Target, a potential acrAB operon repressor from Eubacteriales: MNGTSPKYQRTHEELKKQALDLFLNKGYEASSIQEITQKTGLSVGAFYRHFASKEAIFAEIWDDYAGTNIEHTLKEVEKTTSLLSAMDYLLAENENFSKNEVTNKLYAIYASLAVSKKLNSFPHINQSSKKYRQMLYQLIKKYCTDFTEEEAMTTANAMHCLMNTYSMRNADAFQAFHFEKDAFRKCILTLLHL

Starting minibinder: MSEEEEDAEDEELDELLDEDEEDEGGEAVRRARRLARRLLRRAERLGYEVDIDESTLEAIALGFLMLGDSFASPREMAQAAFEHYIPAFSR

Folding the sequences together gives this model.
């Protein structure tokens, strides 16, 4: 079998679909490669022809998810005509993510793996994050003209951190943080000198 | 701060940031809380009066841990977290 055949691609996507379903319904740590392969009718050996590990299949699931989200975000921000309107959109988007159960579960898995440095060997997984930070950087450069280039980049990084944390605040694992909407908005405005 | 205190702080940060556990979100929360306490202790040593609640600082710290490969080392990550947040949220 060559690795780019239509059958290979269908199998690859079916593995991702079943893995995602297990991760969302049973939990990432509780799900095994054996369970993923059982749901597809494939052997564990066949799984390893597609993915090196459970982390590898998650990284690709995450990259698909985050890639779709960032493309939508970039298109909507491009339509905005002021810092305030761009921030209003981004804060509303983060609020919507915080209420979305699938988003919360995927972000919690991502956060756990990222904090444990289990995603360092998957360089593509950071592409959407880099695009998001670059978007924030460009907004600050455009509208906050008193910021130096270094301040704009530092501020973009800090805002991205806050937005990520806020988006997943309702995840079971993170509800202990009590990160309220008013505190989040105050932090963002403080970083922008507003 | 003495060189010995700075070296001990660096070793503690390395242990905090390199430790792995299999518990999903629970380990991330514990590491975020440890980083937040570390940032606060350093801020106090340097004369900052931090003006945000501890739970918000913990959430900020988690966001920094999630930046992962954006930093060359755990020390650089902790320094950037300090520089980004502590002056901005201090009186």
């Amino acid at each position: 079998m060559n690795g780019t055949s239509p059958k290979y691609q269908r199998t690859h996507e079916e593995l991702k679909k079943q893995a995602l379903d297990l991760f969302l319904n049973k939990g990432y740590e509780a799900s095994s490669i054996q369970e993923i392969t059982q749901k597809t009718g494939l052997s564990v050996g066949a799984f390893y022809r597609h993915f090196a590990s459970k982390e590898a299949i998650f990284a690709e699931i995450w990259d698909d998810y985050a890639g779709t989200n960032i493309e939508h975000t970039l298109k909507e921000v491009e339509k905005t005509t002021s810092l305030l309107s761009a921030m209003d959109y981004l804060l509303a988007e983060n609020e919507n993510f915080s209420k979305n159960e699938v988003t919360n579960k995927l972000y919690a898995i991502y956060a756990s793996l990222a904090v444990s440095k289990k995603l360092n060997s998957f360089p593509h997984i950071n592409q959407s994050s880099k695009k998001y930070r670059q978007m924030l950087y460009q907004l600050i450069k455009k509208y906050c003209t008193d910021f130096t280039e270094e301040e704009a980049m530092t501020t973009a990084n800090a805002m991205h951190c806050l937005m990520n944390t806020y988006s997943m605040r309702n995840a079971d694992a993170f509800q202990a943080f009590h990160f309220e909407k008013d505190a989040f908005r105050k932090c963002i405005l403080t970083l922008l000198h507003l | 701060m003495s060189e010995e205190e700075e070296d001990a702080e660096d070793e503690e940060l390395d242990e905090l940031l390199d430790e792995d556990e299999e518990d999903e979100g629970g380990e991330a929360v514990r590491r975020a809380r440890r980083l937040a306490r570390r940032l606060l202790r350093r801020a106090e040593r340097l004369g900052y009066e931090v003006d945000i609640d501890e739970s918000t600082l913990e959430a900020i710290a988690l966001g920094f841990l999630m930046l992962g490969d954006s930093f060359a080392s755990p020390r650089e990550m902790a320094q950037a977290a300090f520089e980004h947040y502590i002056p901005a949220f201090s009186r």

All structures and binding changes here are computed from modelled interfaces, not measured.

## Trial 1: D23A, E24D

The binder's loop residues Asp23 and Glu24 make no steady contact with the target. How does the D23A, E24D variant fare against the starting design, our reference?

Prediction: It fares about equally, so the reference stays. Neither new residue engages the target, which probably explains the tolerance.

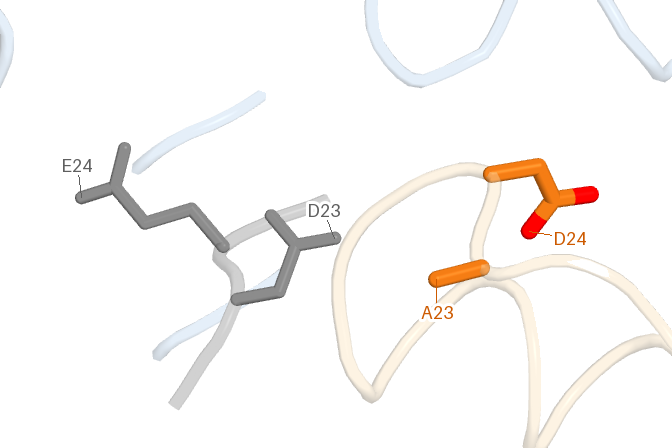
D23A and E24D, with the old binder laid onto the new pose, old side chains gray and new ones orange; target residues, blue in close-ups, are too distant to draw. Only one of the repeated predictions is pictured each time, with dashes for its possible hydrogen bonds; the discussion ignores those that don't recur across predictions.

## Trial 2: L17M, S55N, L62H

In binder helix 3, Ser55 hydrogen-bonds to the backbone of target Phe177, and Leu62 rests against target Met168, Phe174 and Phe177. Leu17, in helix 1, has no lasting contact. Would you keep or drop L17M, S55N and L62H?

Prediction: Drop them; modelled binding suffers. No reliable bound arrangement emerges. Polar histidine may suit the hydrophobic patch less well than leucine, though the changes are not tested separately.

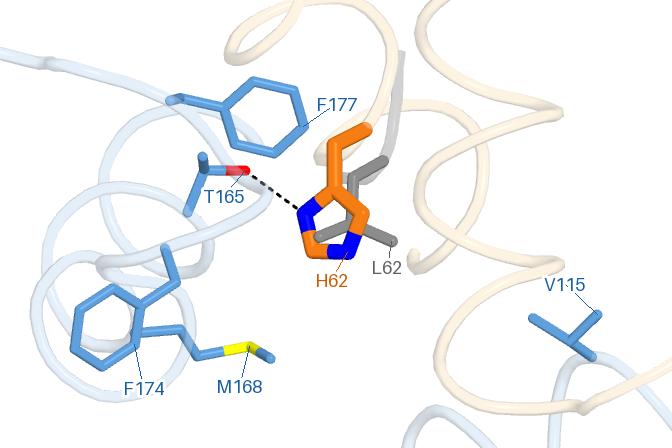
L62H with target Val115, Thr165, Met168, Phe174 and Phe177.

## Trial 3: D23Q, E24R

Binder Asp23 and Glu24 sit in a loop without stable target partners. Does binding get worse or better with D23Q and E24R?

Prediction: Worse, most likely. The binder's placement becomes uncertain. The loop grows more positive, but the contacts do not explain the result.

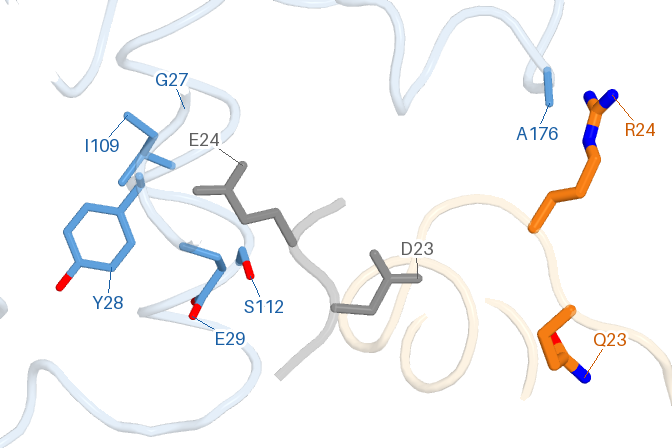
D23Q and E24R, laid onto the reference pose, with target Tyr28, Glu29, Ile109 and Ser112.

## Trial 4: R33K, F64R, M66Y

In binder helix 3, Phe64 contacts target Cys161, while Met66 lies against target Tyr110, Ala111 and Met168. Arg33, in helix 2, grazes target Ala176 and Phe177. Would R33K, F64R and M66Y be a gain or a loss?

Prediction: A large loss, with no dependable pose. Arginine brings charge to a nonpolar contact, and tyrosine is bulkier and stiffer than methionine. Either could spoil the fit.

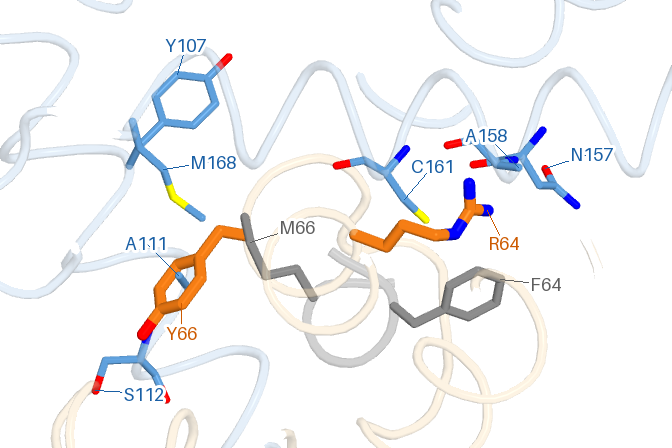
F64R and M66Y, laid onto the reference pose, with target Tyr107, Ala111, Cys161 and Met168.

## Trial 5: R33Y, S55Y, E58F

Three binder residues meet target Phe177: Arg33 brushes it, Ser55 bonds to its backbone and Glu58 leans against it. Are R33Y, S55Y and E58F favourable or unfavourable for binding?

Prediction: Strongly unfavourable. The model cannot place the binder with confidence. Three added aromatic rings may crowd the target loop that carries Phe177.

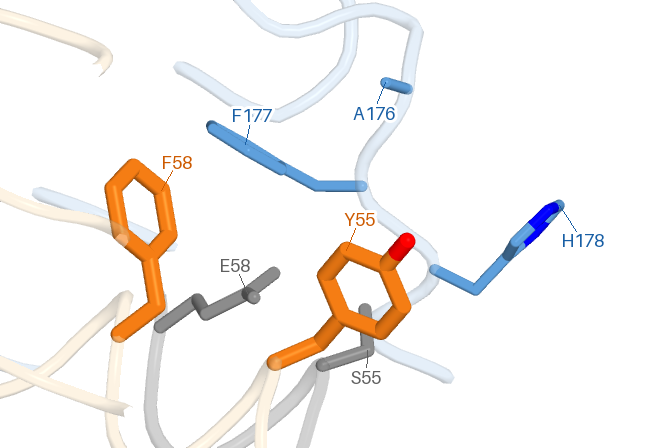
S55Y and E58F with target Ala176, Phe177 and His178.

## Trial 6: L65A, D69E, F89I

Binder Leu65 lightly touches target Val115, and Asp69 hydrogen-bonds to target Asn126. Phe89, in binder helix 4, sits against target Cys187, Thr190 and Leu191. How do L65A, D69E and F89I affect the bound state?

Prediction: It is greatly destabilised, and its geometry is unclear. Smaller side chains at 65 and 89 may give up packing, while the longer glutamate may misplace a hydrogen bond.

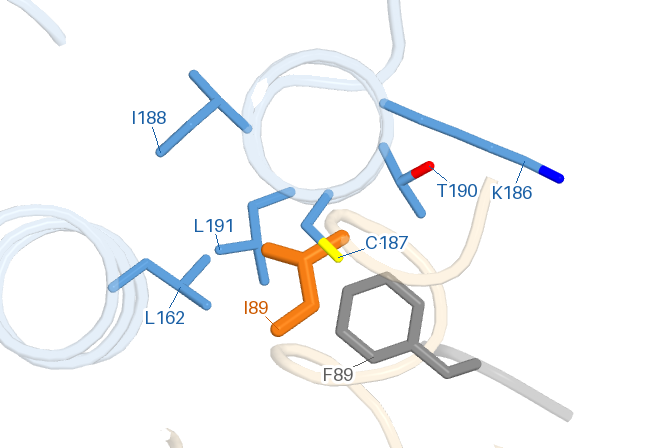
F89I, laid onto the reference pose, with target Leu162, Cys187, Thr190 and Leu191.

## Trial 7: V29A, A88Q

Val29, in binder helix 2, contacts target Phe174 and Phe177. Ala88, in helix 4, just reaches target Thr190 and Leu191. How does the V29A, A88Q variant compare with the reference?

Prediction: It fares about equally and is not carried forward. Ala29 retains target Phe177, binder Ala28 picks up Phe174, and Gln88 meets target Leu191. Binder Asp69 gains a backbone hydrogen bond with target Lys117, while His84 loses target Thr154. These shifts may cancel out.

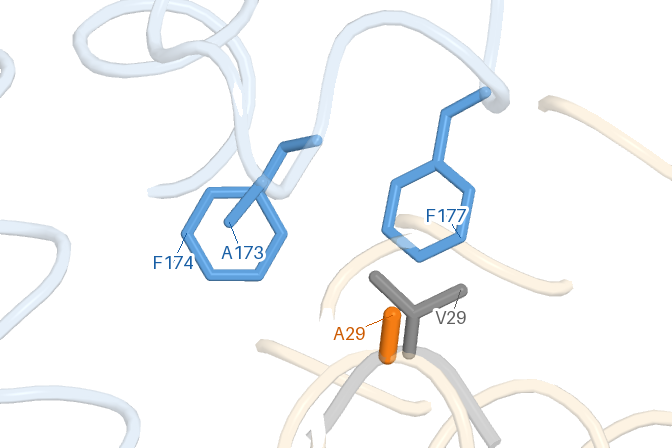
V29A with target Ala173, Phe174 and Phe177.

## Trial 8: L17V, E24D, E58F

Binder Glu58 lies against target Phe177, whereas Leu17 and Glu24 have no regular partners. Would you keep or drop L17V, E24D and E58F?

Prediction: Drop them; computed binding suffers badly, and no clear pose is found. E58F also features in the large loss of trial 5, making a ring here suspect, although it is never tested alone.

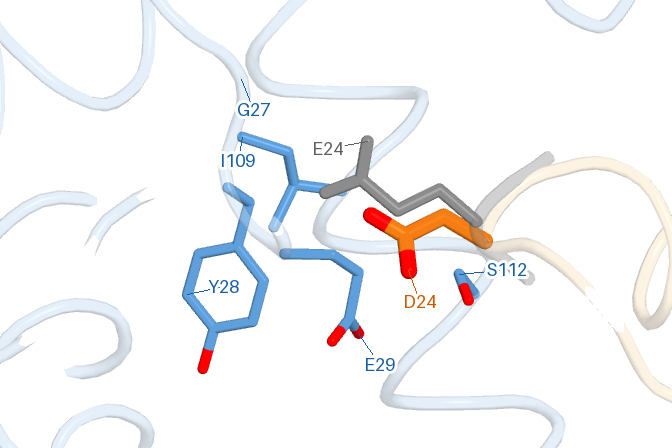
E24D with target Gly27, Tyr28, Glu29, Ile109 and Ser112.

## Trial 9: E22N, G63P, F64N

In binder helix 3, Gly63 makes a backbone hydrogen bond with target Thr165, and Phe64 touches target Cys161. Loop residue Glu22 has no steady contact. Does binding get better or worse with E22N, G63P and F64N?

Prediction: Much worse, most likely. The model settles on no trustworthy complex. Proline may distort the helix, and asparagine offers much less nonpolar surface than phenylalanine.

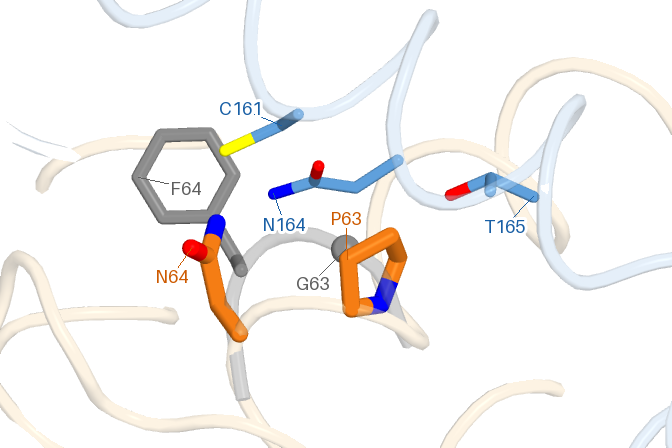
G63P and F64N with target Cys161, Asn164 and Thr165.

## Trial 10: E24F, H84R

His84, in binder helix 4, rests on target Thr154, while Glu24 lacks a consistent partner. Would E24F and H84R be a gain or a loss?

Prediction: Neither one, so the reference stays. Arg84 hydrogen-bonds to target Thr155, perhaps trading one contact for another of similar value. Phe24 finds no lasting contact.

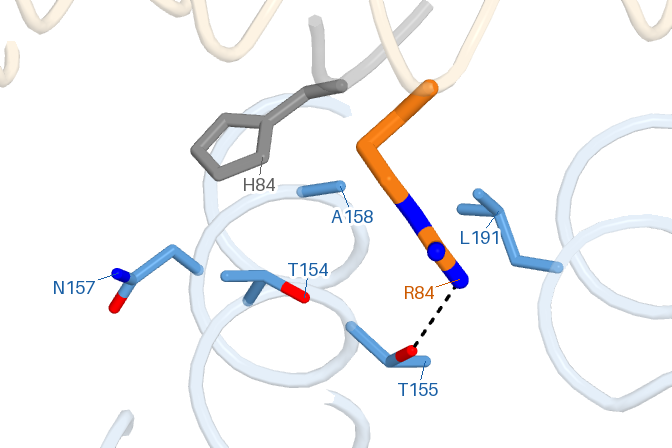
H84R with target Thr154, Thr155, Asn157, Ala158 and Leu191.

## Trial 11: G63I, L67E

Binder Gly63 bonds through its backbone to target Thr165. One turn along, Leu67 contacts target Arg133 and Cys161. Are G63I and L67E favourable or unfavourable?

Prediction: Unfavourable, and the pose is in doubt. Isoleucine may need more room than this close approach allows. Glutamate could in principle pair with target Arg133, but it sacrifices leucine's hydrophobic surface.

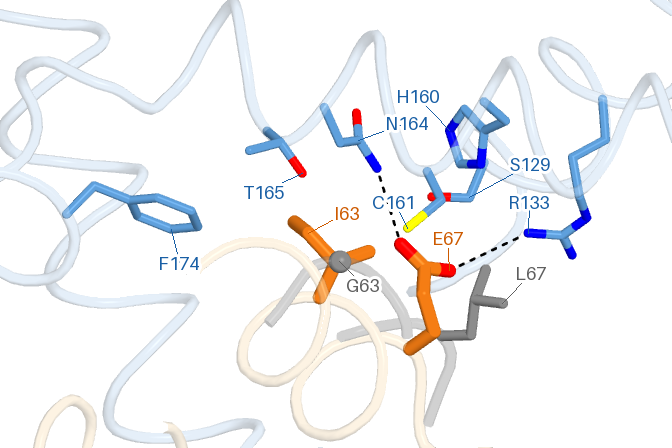
G63I and L67E with target Arg133, His160, Cys161, Asn164 and Thr165.

## Trial 12: V29A, R31A

In binder helix 2, Val29 touches target Phe174 and Phe177, while Arg31 lies against target Val115 and bonds to its backbone. What do V29A and R31A do to the bound state?

Prediction: Its stability is about the same, and the reference stays. Ala31 loses its hold on the target, suggesting that the arginine is dispensable here. Ala29 keeps target Phe177, and binder Ala28 again takes up Phe174, possibly compensating.

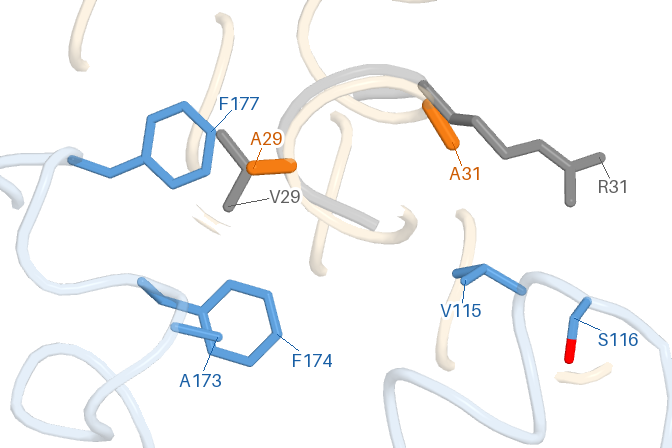
V29A and R31A with target Val115, Ser116, Phe174 and Phe177.

## Trial 13: A28S, R33L

Also in binder helix 2, Ala28 sits against target Val115, and Arg33 skims target Ala176 and Phe177. How does the A28S, R33L variant fare against the reference?

Prediction: It fares far worse, with no convincing placement. Serine's hydroxyl may be poorly accommodated beside valine, or losing arginine may matter. The original contacts hardly explain so large an effect.

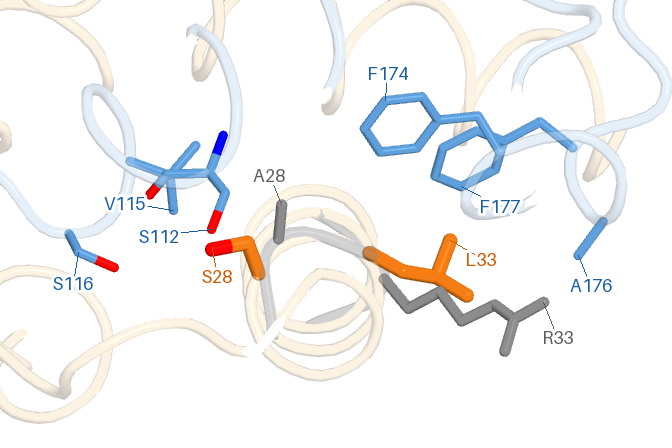
A28S and R33L, laid onto the reference pose, with target Val115, Phe174, Ala176 and Phe177.

## Trial 14: V29A, Y85L, A88Q

Tyr85, in binder helix 4, contacts target Ala158 and hydrogen-bonds to its backbone. Val29 meets target Phe174 and Phe177, and Ala88 grazes target Thr190 and Leu191. Would you keep or drop V29A, Y85L and A88Q?

Prediction: Drop them; expected binding suffers, and the pose is unreliable. V29A and A88Q together are neutral in trial 7, so Y85L appears costly in this combination, perhaps because nothing makes up for tyrosine's hydrogen bond.

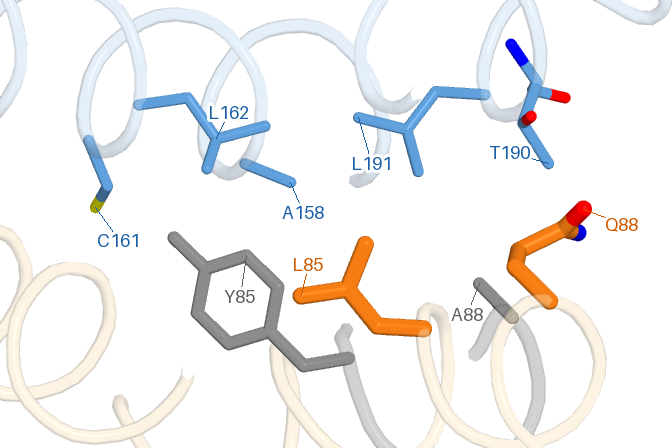
Y85L and A88Q with target Ala158, Leu162, Thr190 and Leu191.

## Trial 15: V50A, G63A, M66P

The backbone of binder Gly63 bonds to target Thr165, and Met66 nestles against target Tyr110, Ala111 and Met168. Loop residue Val50 has no stable contact. Does binding get worse or better with V50A, G63A and M66P?

Prediction: Much worse, most likely. No well-defined complex results. Proline removes methionine's reach and may kink helix 3, while even a methyl group at 63 could crowd the target.

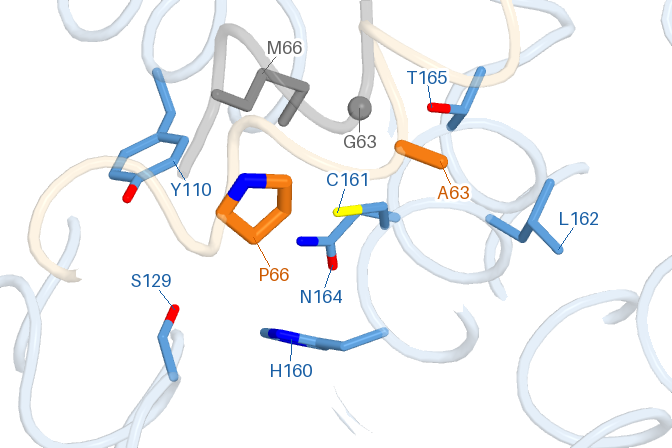
G63A and M66P, laid onto the reference pose, with target Tyr110, Cys161, Asn164 and Thr165.

## Trial 16: Y85L, A88K

Binder Tyr85 touches target Ala158 and bonds to its backbone, while Ala88 only brushes target Thr190 and Leu191. Would Y85L and A88K be a gain or a loss?

Prediction: A large gain, and this variant becomes the reference. Leu85 stays against target Ala158 without the hydrogen bond. Lys88 hydrogen-bonds to target Thr154 and Thr155 and lies along both and Leu191. Binder His84 also gains packing and a hydrogen bond with target Asn157.

Lysine's long carbon chain and terminal amine plausibly suit this mixed nonpolar and polar surface. The contrast with trial 14 suggests that the fate of a Y85L variant depends on the accompanying changes.

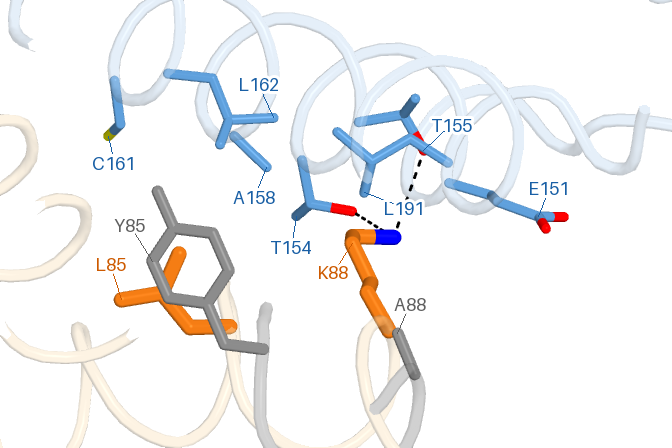
Y85L and A88K with target Thr154, Thr155, Ala158 and Leu191.

## Trial 17: I52L, F64G

Binder loop residue Ile52 just reaches target Cys187, and Phe64 rests on target Cys161. Are I52L and F64G favourable or unfavourable compared with the new reference?

Prediction: Strongly unfavourable, so neither is kept. Leu52 has no steady partner, and Gly64 scarcely reaches target Cys161. Binder Ala59 and Leu65 lose target Phe177 and Val115, respectively. Binder His84 trades its bond to target Asn157 for one to Thr154 and meets Glu151, while binder Phe71 gains target Arg133. Glycine probably leaves a gap and loosens helix 3, though I52L may contribute.

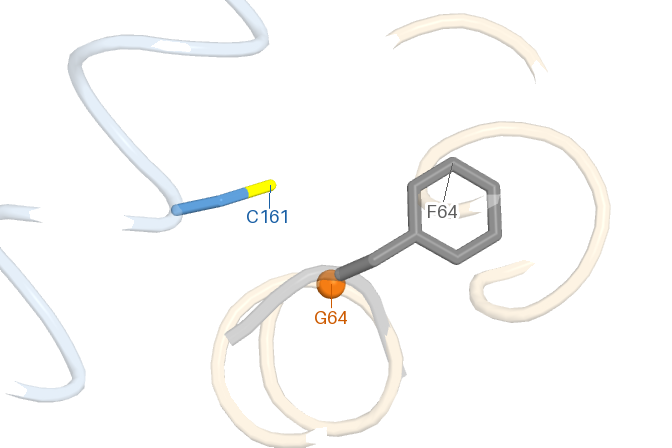
F64G with target Cys161.

## Trial 18: E58Q, D69N, K88A

In the reference, binder Glu58 contacts target Phe177, and Asp69 only grazes target Arg133. Lys88 bonds to target Thr154 and Thr155 and touches Leu191. How do E58Q, D69N and K88A affect the bound state?

Prediction: It is stabilised, and all three changes are kept. The pose shifts. Gln58 retains target Phe177, while Asn69 hydrogen-bonds to target Asn120 and makes a backbone bond with Asn126. Ala88 sits against target Lys186 and Thr190, with a backbone bond to Lys186.

Binder Ser55 moves its hydrogen bond from the backbone of target Phe177 to that of His178. Binder Leu67 and Ser70 gain target Asn164 and Asn126, while binder Val29 and Ala59 lose target Phe174 and Phe177, respectively. Neutral amides may be easier to bury than acids, but no single change can take the credit. Lys88 is evidently not essential in this pose.

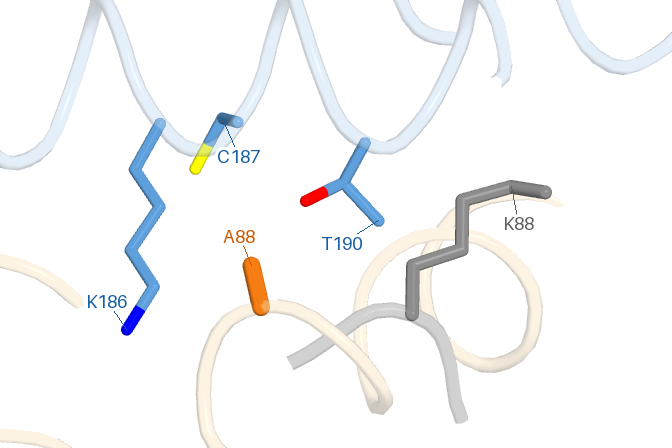
K88A, with the old binder laid onto the new pose, beside target Lys186, Cys187 and Thr190.

## What this target wants

The best design comes from trial 18. It carries E58Q, D69N and Y85L, has a confidently modelled interface and is predicted to bind far better than the start.

Final sequence: MSEEEEDAEDEELDELLDEDEEDEGGEAVRRARRLARRLLRRAERLGYEVDIDESTLQAIALGFLMLGNSFASPREMAQAAFEHLIPAFSR

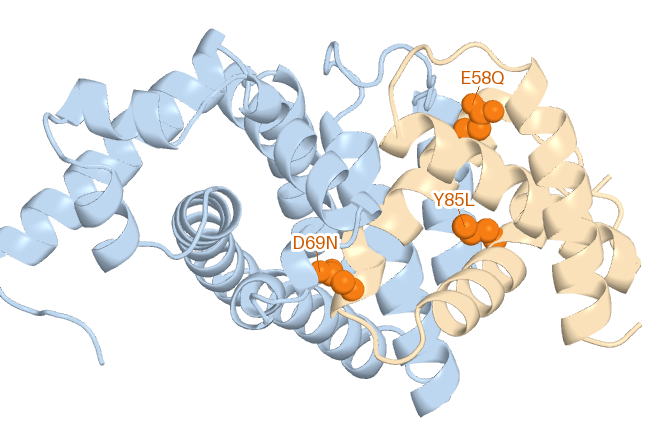
The final complex, with the target pale blue, the binder pale orange and the side chains changed by E58Q, D69N and Y85L as orange spheres.

The predictions favour an intact binder helix 3 with a hydrophobic face. Ile60 meets target Leu162 and Phe179, Leu62 meets target Phe174 and Phe177, Phe64 and Leu67 cover target Cys161, and Met66 reaches target Tyr110, Ala111 and Met168. Glycine is the safest choice at 63, although its replacements are only tested alongside other changes. Around this core, the favoured binder residues are polar and uncharged: Ser55, Asn69 and Ser70 for hydrogen bonds, and Gln58 against target Phe177.

In helix 4, the favoured design sets Leu85 against target Leu162, Cys187 and Leu191, and Phe89 against target Cys187. Binder position 88 accepts lysine or alanine, depending on the pose. Helix 2 adds small nonpolar contacts, Ala28 with target Val115 and Val29 with target Phe177, and tolerates alanine at 29 and 31 in the starting design.

The predictions disfavour variants with proline in helix 3, polar or charged replacements on its hydrophobic face, glycine at 64, or aromatic rings at 55 and 58. Every variant that replaces Arg33 also fares far worse. Because these changes come in groups, each is a caution about a position and does not prove a cause.